Design review: a nanobody against a probable Fe(2+)-trafficking protein

The binder covers a mixed surface on a probable Fe(2+)-trafficking protein from Myxococcota: two helices, the loop joining them, and a proline- and lysine-rich loop nearer the N-terminus. All structures and outcomes described here are plausible predictions from a structural model, and none has been checked by experiment.

Target sequence: MARNVTCIKLGREAEGLEKPPFKGDLGQRVFDNVSKDAWRMWLEHSKMLINEYRLDLTSEQGQRIWMTELEKYFWGDGSELPPEFQPKG

Starting binder, a 126-residue nanobody: QVQLQESGGGLVAAGGSLRLSCAASGNISSIFLTGWYRQAPGKERELVASIFDDGSTGYADSVKGRFTISRDNAKNTVYLAMASLKPEDTAVYYCAAVVMLSADDADSLPPFYSYWGQGTQVTVSS

Predicted structure:
């Protein structure tokens, strides 16, 4: 059953995820505010971060950094709204 | 569950080459990345190379230009081609599959779980 969200990254209504990507407040926040397309964008971005920082996702520290960068990507410092040239928000 | 089986280790002279294999079976569709790790005696385990579900790759600085990670999707097997081997590459090499868990599958954070192979010894003689 498809559902829509007002996607914080895209600044518009778009198809949301079918379920939260993980447990907890951040996972629910993603489920409520991040579209499938934006989630895919994050996953692509995160692969670059993993390679650049040489993150070890088998380690607790590497996974914690991945989660921190996820939160920054969608709700990060200084980036509250989509760019102003995207009128739908 | 994901099961991993490594092969291809052995004794090789410095400057030589080896290719390690990591065959995956089970619920492999959820693998986000597969990595090769190594642990030499008295050292911490380190990430050597990784390959993501989309085929993109990453390497530790110590192996760039000498090692190549690749995947054969038909065989569900990840390879590590090692060339220009040095004595400091001597280690037990492990493959690991990192699976992204959903809220339905996990009781804890963060959202990744790792499955490990048994390890294969690579010994590089001088």
């Amino acid at each position: 059953m498809a559902r829509n969200v007002t996607c914080i990254k895209l600044g518009r209504e778009a198809e949301g995820l079918e379920k939260p990507p993980f447990k907890g407040d951040l996972g629910q926040r993603v489920f409520d505010n991040v579209s499938k397309d934006a989630w895919r964008m994050w996953l692509e971005h995160s692969k670059m971060l993993i390679n650049e920082y040489r993150l070890d996702l088998t380690s607790e520290q590497g996974q914690r950094i991945w989660m921190t960068e996820l939160e920054k990507y969608f709700w990060g410092d200084g980036s509250e709204l989509p760019p102003e040239f995207q009128p739908k928000g | 569950q994901v099961q991993l089986q490594e092969s291809g280790g052995g004794l090789v002279a410095a400057g030589g080459s080896l290719r390690l294999s990591c065959a995956a079976s089970g619920n492999i569709s959820s693998i986000f990345l597969t990595g090769w790790y190594r642990q030499a005696p008295g050292k911490e385990r380190e990430l050597v190379a990784s390959i993501f579900d989309d085929g993109s790759t990453g390497y530790a600085d110590s192996v760039k230009g000498r090692f190549t990670i690749s995947r054969d999707n038909a065989k569900n097997t990840v390879y590590l081609a090692m060339a220009s081997l040095k004595p400091e590459d001597t280690a037990v090499y492990y493959c690991a599959a990192v699976v992204m868990l959903s809220a339905d599958d996990a009781d804890s954070l963060p959202p990744f779980y790792s499955y490990w192979g048994q390890g294969t010894q690579v010994t590089v003689s001088s």

Numbering runs sequentially along each chain, without an antibody scheme. At the start, the binder's CDR1 and CDR2 face the target helix bearing Lys47, Ile50 and Asn51. CDR3 stretches from target residues Lys19 to Lys23 across to Leu57, Gln63 and Trp66, while the framework meets target Arg54, Asp56 and Thr58. Every substitution is in the binder, and each mutant is compared with the working design, the best one so far.

1. Predicted binding after T57S remains comparable. Thr57 in CDR2 makes a backbone hydrogen bond to target Asn51, which serine only grazes. Binder Phe52 also loses Asn51, while binder Ala106 gains a backbone hydrogen bond to target Lys23. These shifts may offset one another, and the starting sequence stays the working design.

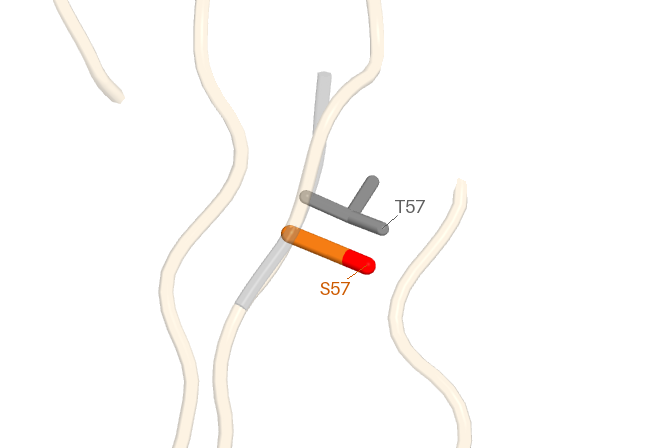
Close-up of T57S, with no target residue near enough to be drawn; in the close-ups the old side chain is gray, the new one orange and target residues blue. In every panel, a dashed line is a polar contact in that particular model; the discussion ignores those that don't recur across predictions.

2. The F32L/F52V mutant is predicted to be destabilizing for binding. Phe32 in CDR1 lies against target Lys47, Ile50 and Leu57, and Phe52 in CDR2 against Lys47, Ile50 and Asn51. Leu32 just brushes Leu57, and Val52 keeps only Lys47. Binder Leu33 picks up target Ile50, but the smaller side chains probably cover this helix less well than the rings do. Neither substitution can be blamed alone, and both are dropped.

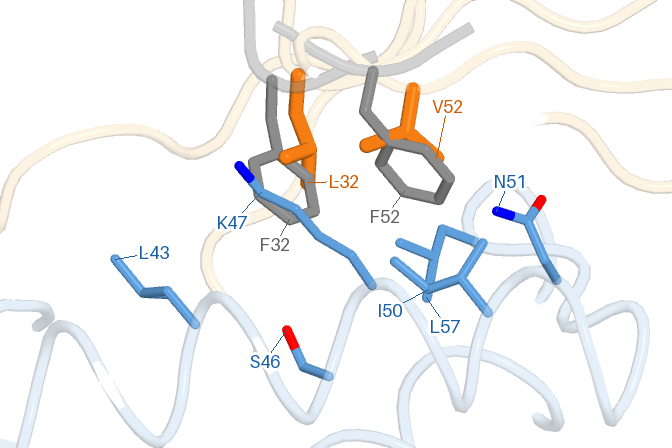
F32L/F52V with target Leu43, Lys47, Ile50, Asn51 and Leu57.

3. Once F112T is introduced, the nanobody becomes a weaker binder in the model. Phe112 in CDR3 nestles among target Leu57, Gln63 and Trp66. Threonine hydrogen-bonds to Gln63 but gives up that packing, which suggests that a small polar group cannot replace a large nonpolar surface here. Phe112 stays.

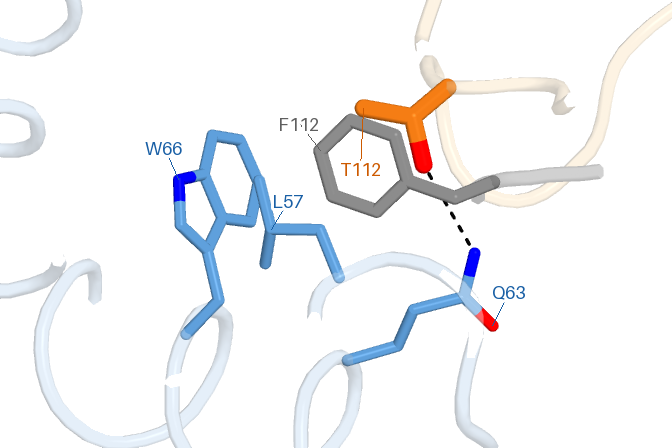
F112T with target Leu57, Gln63 and Trp66.

4. Predicted binding after S50I improves. Binder Ser50 in CDR2 grazes target Asn51, and isoleucine lightly touches both Asn51 and the target's own Ile50. Elsewhere, binder Ala103 gains a backbone-to-backbone hydrogen bond with target Pro20, and the backbone of binder Phe112 bonds to target Gln63. Binder Tyr37 loses its hydrogen bond to target Asp56, and binder Phe52 its contact with Asn51. The benefit may be indirect, through a slight reseating of the binder. This mutant becomes the working design.

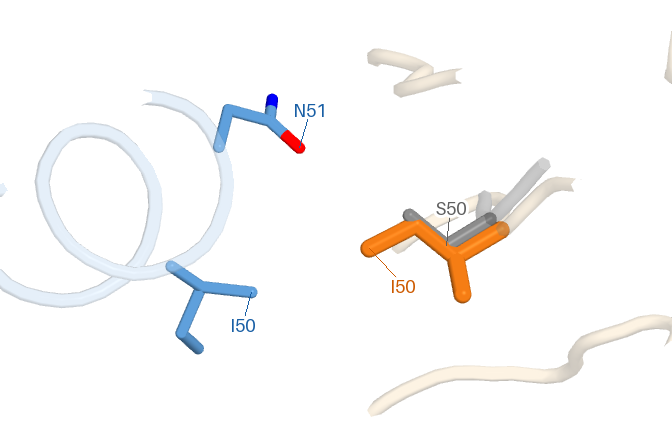
S50I with target Ile50 and Asn51.

5. For V98W/L101F/S102F/S108T, the predicted verdict is strongly destabilizing. Of these CDR3 residues, Ser102 rests on target Lys19, while Val98 skims target Leu57 and Thr58, Leu101 skims Pro21, and Ser108 skims Phe22 and Lys23. The model cannot place the mutant reliably, so there are no new contacts to read. The added rings may crowd the loop or change its shape. The set is discarded.

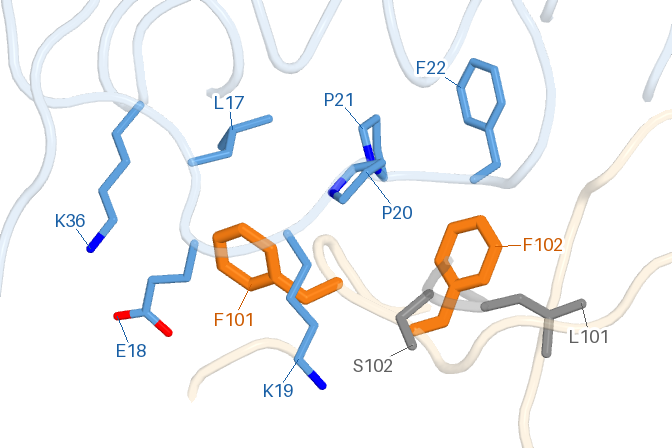
The L101F/S102F substitutions with target Lys19, Pro20, Pro21 and Phe22 among the residues drawn.

6. With M100L/S102N, the nanobody is expected to bind neither more tightly nor more weakly. In CDR3, Leu100 keeps methionine's hydrophobic contact with target Leu43, and Asn102 lies on target Lys19 as serine does. Binder Asp104 adds packing against Lys19. Both replacements preserve the character of the old side chain, which probably explains the tolerance. The working design is unchanged.

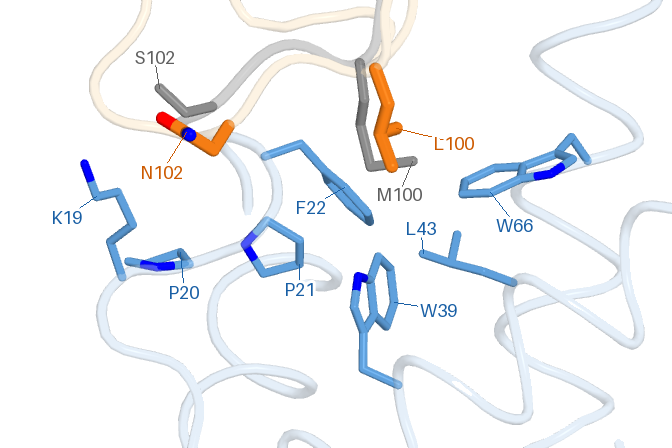
M100L/S102N with target Lys19, Pro20, Pro21, Phe22, Trp39, Leu43 and Trp66.

7. Modelled binding after G58N/S102T/A106S/P110L improves. In CDR2, Gly58 hardly reaches target Asn51, whereas Asn58 lies against it and hydrogen-bonds to its backbone, although binder Thr57 loses its own bond there. In CDR3, Leu110 extends proline's contact with target Gln63 to Glu60 and Arg64, whose carbon stems can accommodate a nonpolar neighbor. Thr102 stays on target Lys19, and Ser106 remains at the fringe of Lys23. Binder Ala103 and Asp104 gain packing with Lys23 and Lys19, respectively. Broader coverage is a plausible cause, but no substitution is isolated. All four are carried forward.

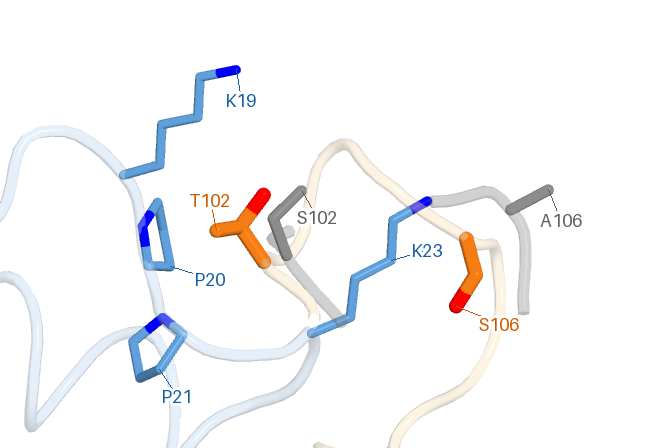
The S102T/A106S substitutions with target Lys19, Pro20, Pro21 and Lys23.

8. The F52V/D54Y/P111E/S114L mutant is computed to be severely destabilizing for binding. It removes the Phe52 ring from target Lys47, Ile50 and Asn51, and the Asp54 carboxylate that pairs with Lys47. It also puts a charge in place of Pro111, which sits among target Phe22, Gln63, Trp66 and Met67, and enlarges Ser114 beside target Thr58. No dependable arrangement of the complex emerges, so these remain only candidate causes. None is kept.

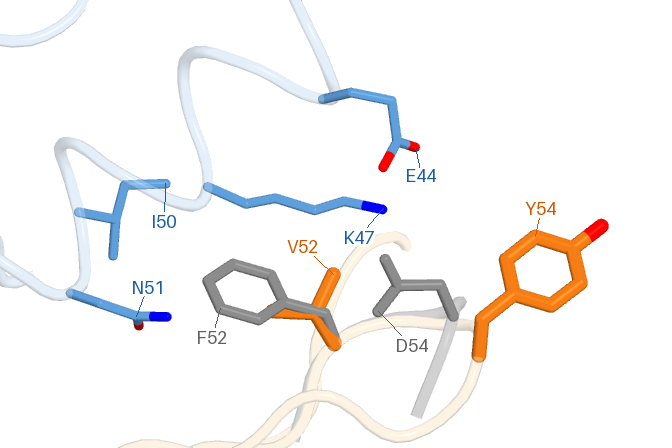
The F52V/D54Y substitutions, with the mutant laid onto the earlier design's pose, beside target Glu44, Lys47, Ile50 and Asn51.

9. Once L109G/S114I is introduced, the nanobody becomes a tighter binder by prediction. Leu109 in CDR3 leans on target Lys23, whereas glycine makes only glancing contact with Phe22, Lys23, Arg64 and Met67. Ile114 keeps serine's contact with target Thr58, and binder Val98 now settles against target Leu57. Glycine may let the loop bend more comfortably, and isoleucine may suit the threonine methyl group, but their contributions cannot be separated. The pair enters the working design.

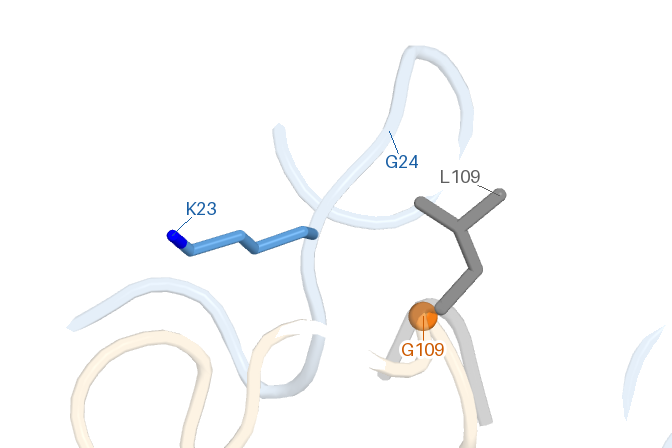
The L109G substitution with target Lys23 and Gly24.

10. Predicted binding after D54R/P111L deteriorates sharply. Asp54 forms a salt bridge with target Lys47 but sits near the like-charged Glu44. Arginine removes that repulsion and bridges to Glu44, at the cost of the Lys47 pairing. Leu111 keeps target Phe22 and Trp66 but loses Gln63 and Met67. Binder Leu110 also leaves target Glu60 and Gln63, and binder Phe32 leaves target Leu43. The new salt bridge apparently cannot make up for these losses, and the mutant is set aside.

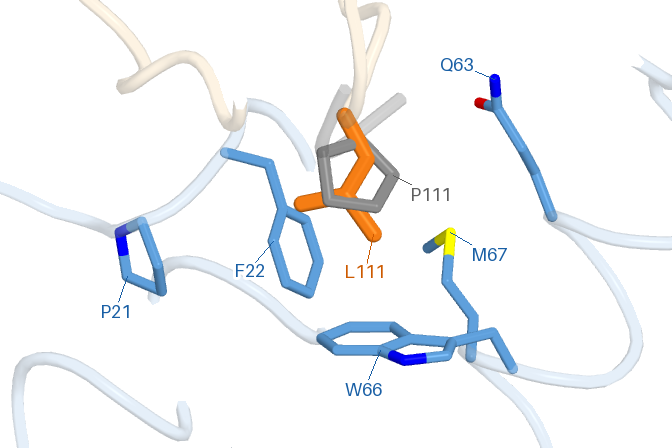
The P111L substitution with target Pro21, Phe22, Gln63, Trp66 and Met67.

11. The model finds S108N/P111R strongly destabilizing for binding. Ser108 only grazes target Arg64, and asparagine finds no lasting partner. Arg111 retains just target Phe22 from proline's pocket. Further along CDR3, Ala103 loses both its packing and its backbone bond with target Pro20. A long, charged side chain probably fits this largely nonpolar site poorly, though Asn108 may contribute. Both are dropped.

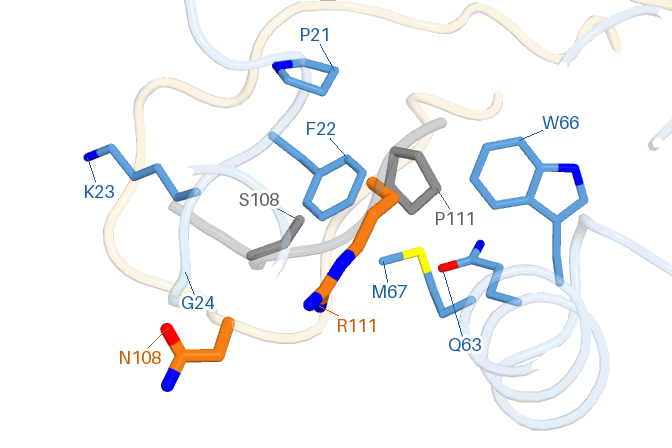
S108N/P111R with target Pro21, Phe22, Lys23, Gln63, Trp66 and Met67.

12. With F32E/N58G/G109I/P111G, the nanobody is predicted to become a far weaker binder. It also docks differently. Glu32 forms a salt bridge with target Lys47 but abandons the ring's hydrophobic partners, Leu43, Ile50 and Leu57. Gly58 loses target Asn51, Ile109 lands on target Lys19, and Gly111 leaves its pocket to skim target Trp39 and Leu43. Stripping nonpolar surface from both CDR1 and CDR3 may be what unseats the binder. The working design stands.

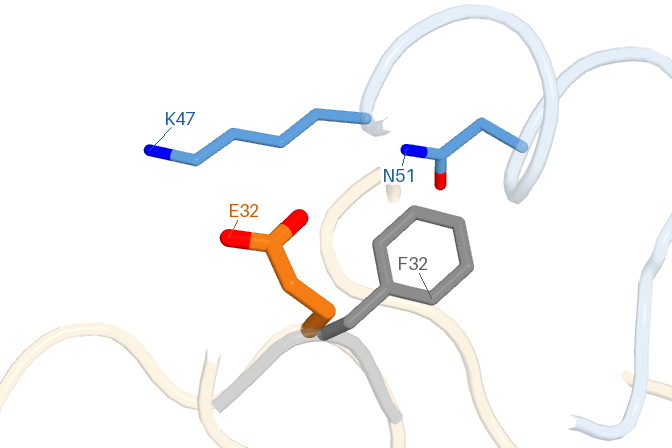
The F32E substitution, with the old binder laid onto the new pose, beside target Lys47 and Asn51.

13. Computed binding after I50S/V98I/T102S/L110D deteriorates greatly. Binder Ser50 has no stable contact, undoing an earlier favorable substitution. Ile98 keeps target Leu57, while Ser102 loosens from target Lys19. Asp110 gives up leucine's packing along target Glu60, Gln63 and Arg64, merely brushing Phe22 and Gln63, and its charge may be unwelcome near Glu60. The hydrogen bond from binder Asn58 to target Asn51 and the salt bridge from binder Asp107 to target Lys23 also disappear. The cause cannot be pinned to one position, and nothing is retained.

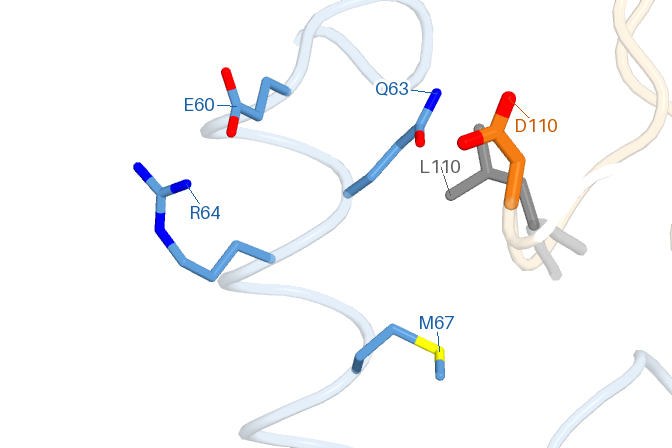
The L110D substitution with target Glu60, Gln63, Arg64 and Met67.

14. For F112R, the predicted verdict is severely destabilizing. Arginine holds no steady contact, forfeiting both the packing among target Leu57, Gln63 and Trp66 and the backbone bond to Gln63. The losses spread: binder Phe32 leaves target Leu57, and binder Ala103 leaves target Pro20. Together with the threonine result, this single substitution suggests that Phe112 anchors the interface and that its site disfavors polar or charged replacements. Phe112 is kept.

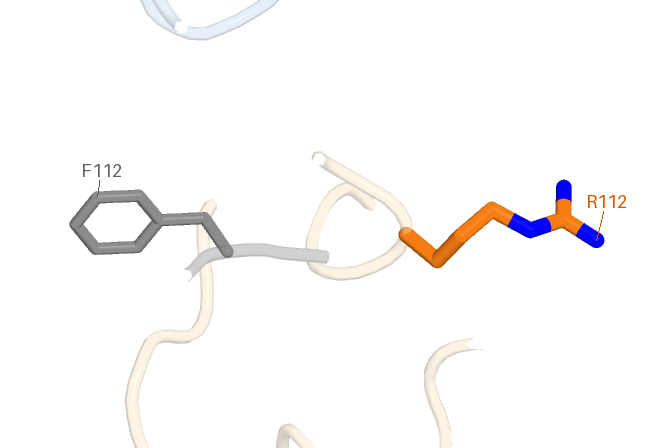
F112R, with the old binder laid onto the new pose and no target residue near enough to be drawn.

15. Once Y59F/A96L/S106E/F112L is introduced, the nanobody is expected to bind much more weakly. Leu112 preserves the ring's partners, target Leu57, Gln63 and Trp66, along with the backbone bond. Phe59 in CDR2 gains a backbone hydrogen bond to target Arg54, while Leu96 and Glu106 stay marginal to target Thr58 and Lys23, respectively. Binder Val98 loses target Leu57, and binder Ala103 loses target Phe22 and Lys23. These contacts do not fully explain so large a drop, and whether leucine alone could serve at 112 remains open. The mutant is discarded.

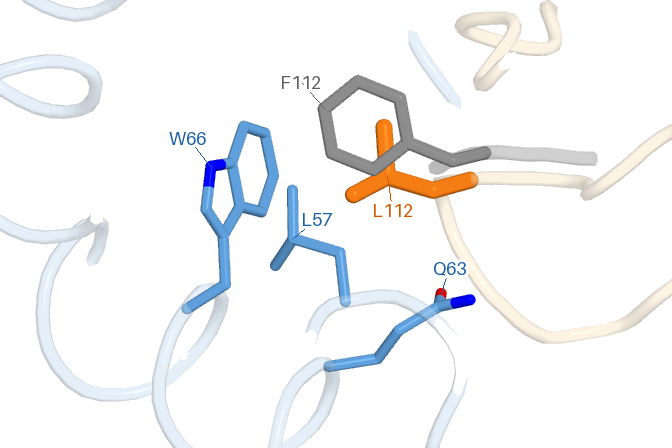
The F112L substitution with target Leu57, Gln63 and Trp66.

16. Predicted binding after N58V remains comparable. Valine keeps the CDR2 contact with target Asn51 but cannot make asparagine's side-chain hydrogen bond. That bond therefore seems dispensable, at least when a similarly sized side chain fills the space. The working design keeps Asn58.

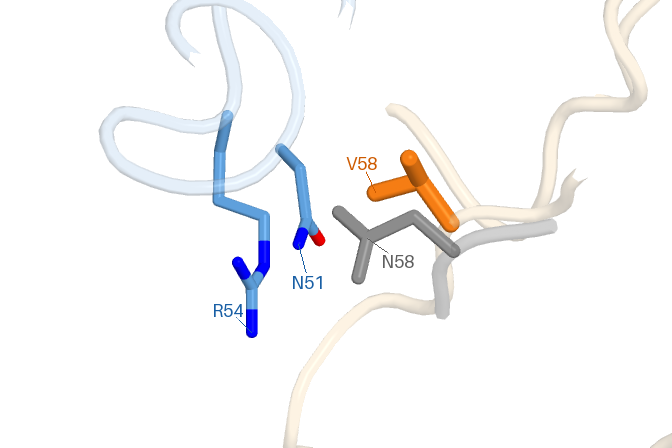
N58V with target Asn51 and Arg54.

17. The F32S/P111F mutant is modelled as strongly destabilizing for binding. Serine removes the CDR1 ring that spans target Leu43, Lys47, Ile50 and Leu57. Phenylalanine brings a bulky ring to proline's place among target Phe22, Gln63, Trp66 and Met67, and lifts proline's restraint on the backbone. The model settles on no trustworthy complex, and either substitution could be responsible. Neither is adopted.

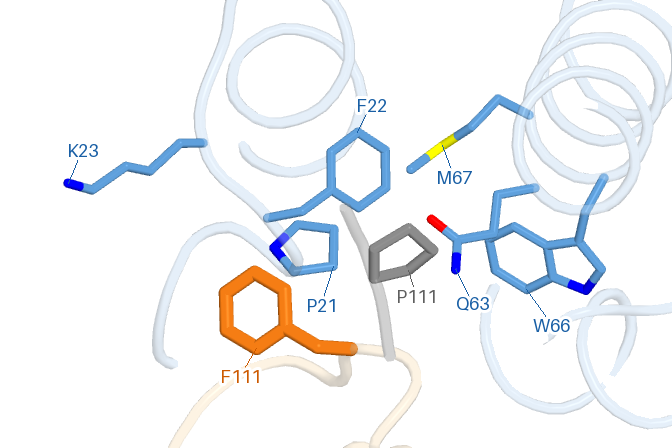
The P111F substitution with target Pro21, Phe22, Lys23, Gln63, Trp66 and Met67.

The best design overall is mutant 9, which carries S50I/G58N/S102T/A106S/L109G/P110L/S114I. It is predicted to bind far better than the starting nanobody, and its interface is modelled with confidence.

Final sequence: QVQLQESGGGLVAAGGSLRLSCAASGNISSIFLTGWYRQAPGKERELVAIIFDDGSTNYADSVKGRFTISRDNAKNTVYLAMASLKPEDTAVYYCAAVVMLTADDSDSGLPFYIYWGQGTQVTVSS

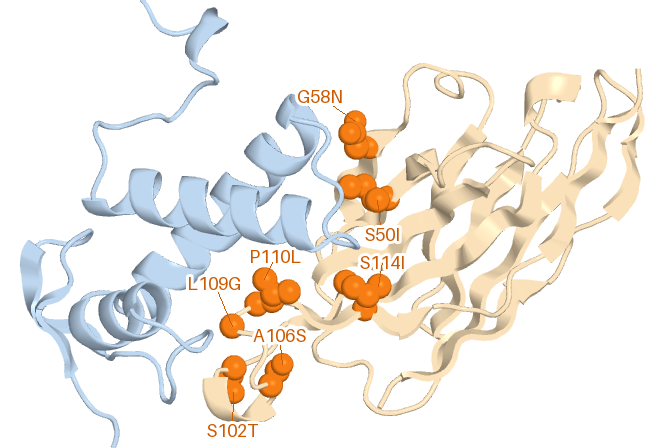
The whole final complex, with the target in pale blue, the binder in pale orange and the side chains that differ from the start as orange spheres.

For this target, the predictions favor a nonpolar center built on binder Phe112, set among target Leu57, Gln63 and Trp66. Beside it, they favor compact, rigid Pro111 against target Phe22, Trp66 and Met67, and the rings of Phe32 and Phe52 over the helix bearing target Lys47 and Ile50. The evidence is firmest for Phe112. Every mutant altering 32, 52 or 111 is predicted to bind worse, but each also carries other substitutions.

Around that center, the model favors isoleucine at binder position 50 and, as parts of combinations, Gly109, Leu110 along the target's Gln63 helix, and Ile114 at target Thr58. Position 58 takes asparagine or valine against target Asn51, and modest changes at 57, 100 and 102 appear tolerated. At the rim, the final design pairs binder Asp53 and Asp54 with target Lys47, Asp61 with Arg54, Asp104 with Lys19, and Asp107 with Lys23, though none of these salt bridges is tested alone.

The predictions argue against polar or charged residues at 112, against replacing Pro111 or shrinking the CDR1 and CDR2 rings, and against loading CDR3 with several new aromatics at once. Mutants that gain a hydrogen bond or salt bridge while surrendering central packing are consistently predicted to bind more weakly.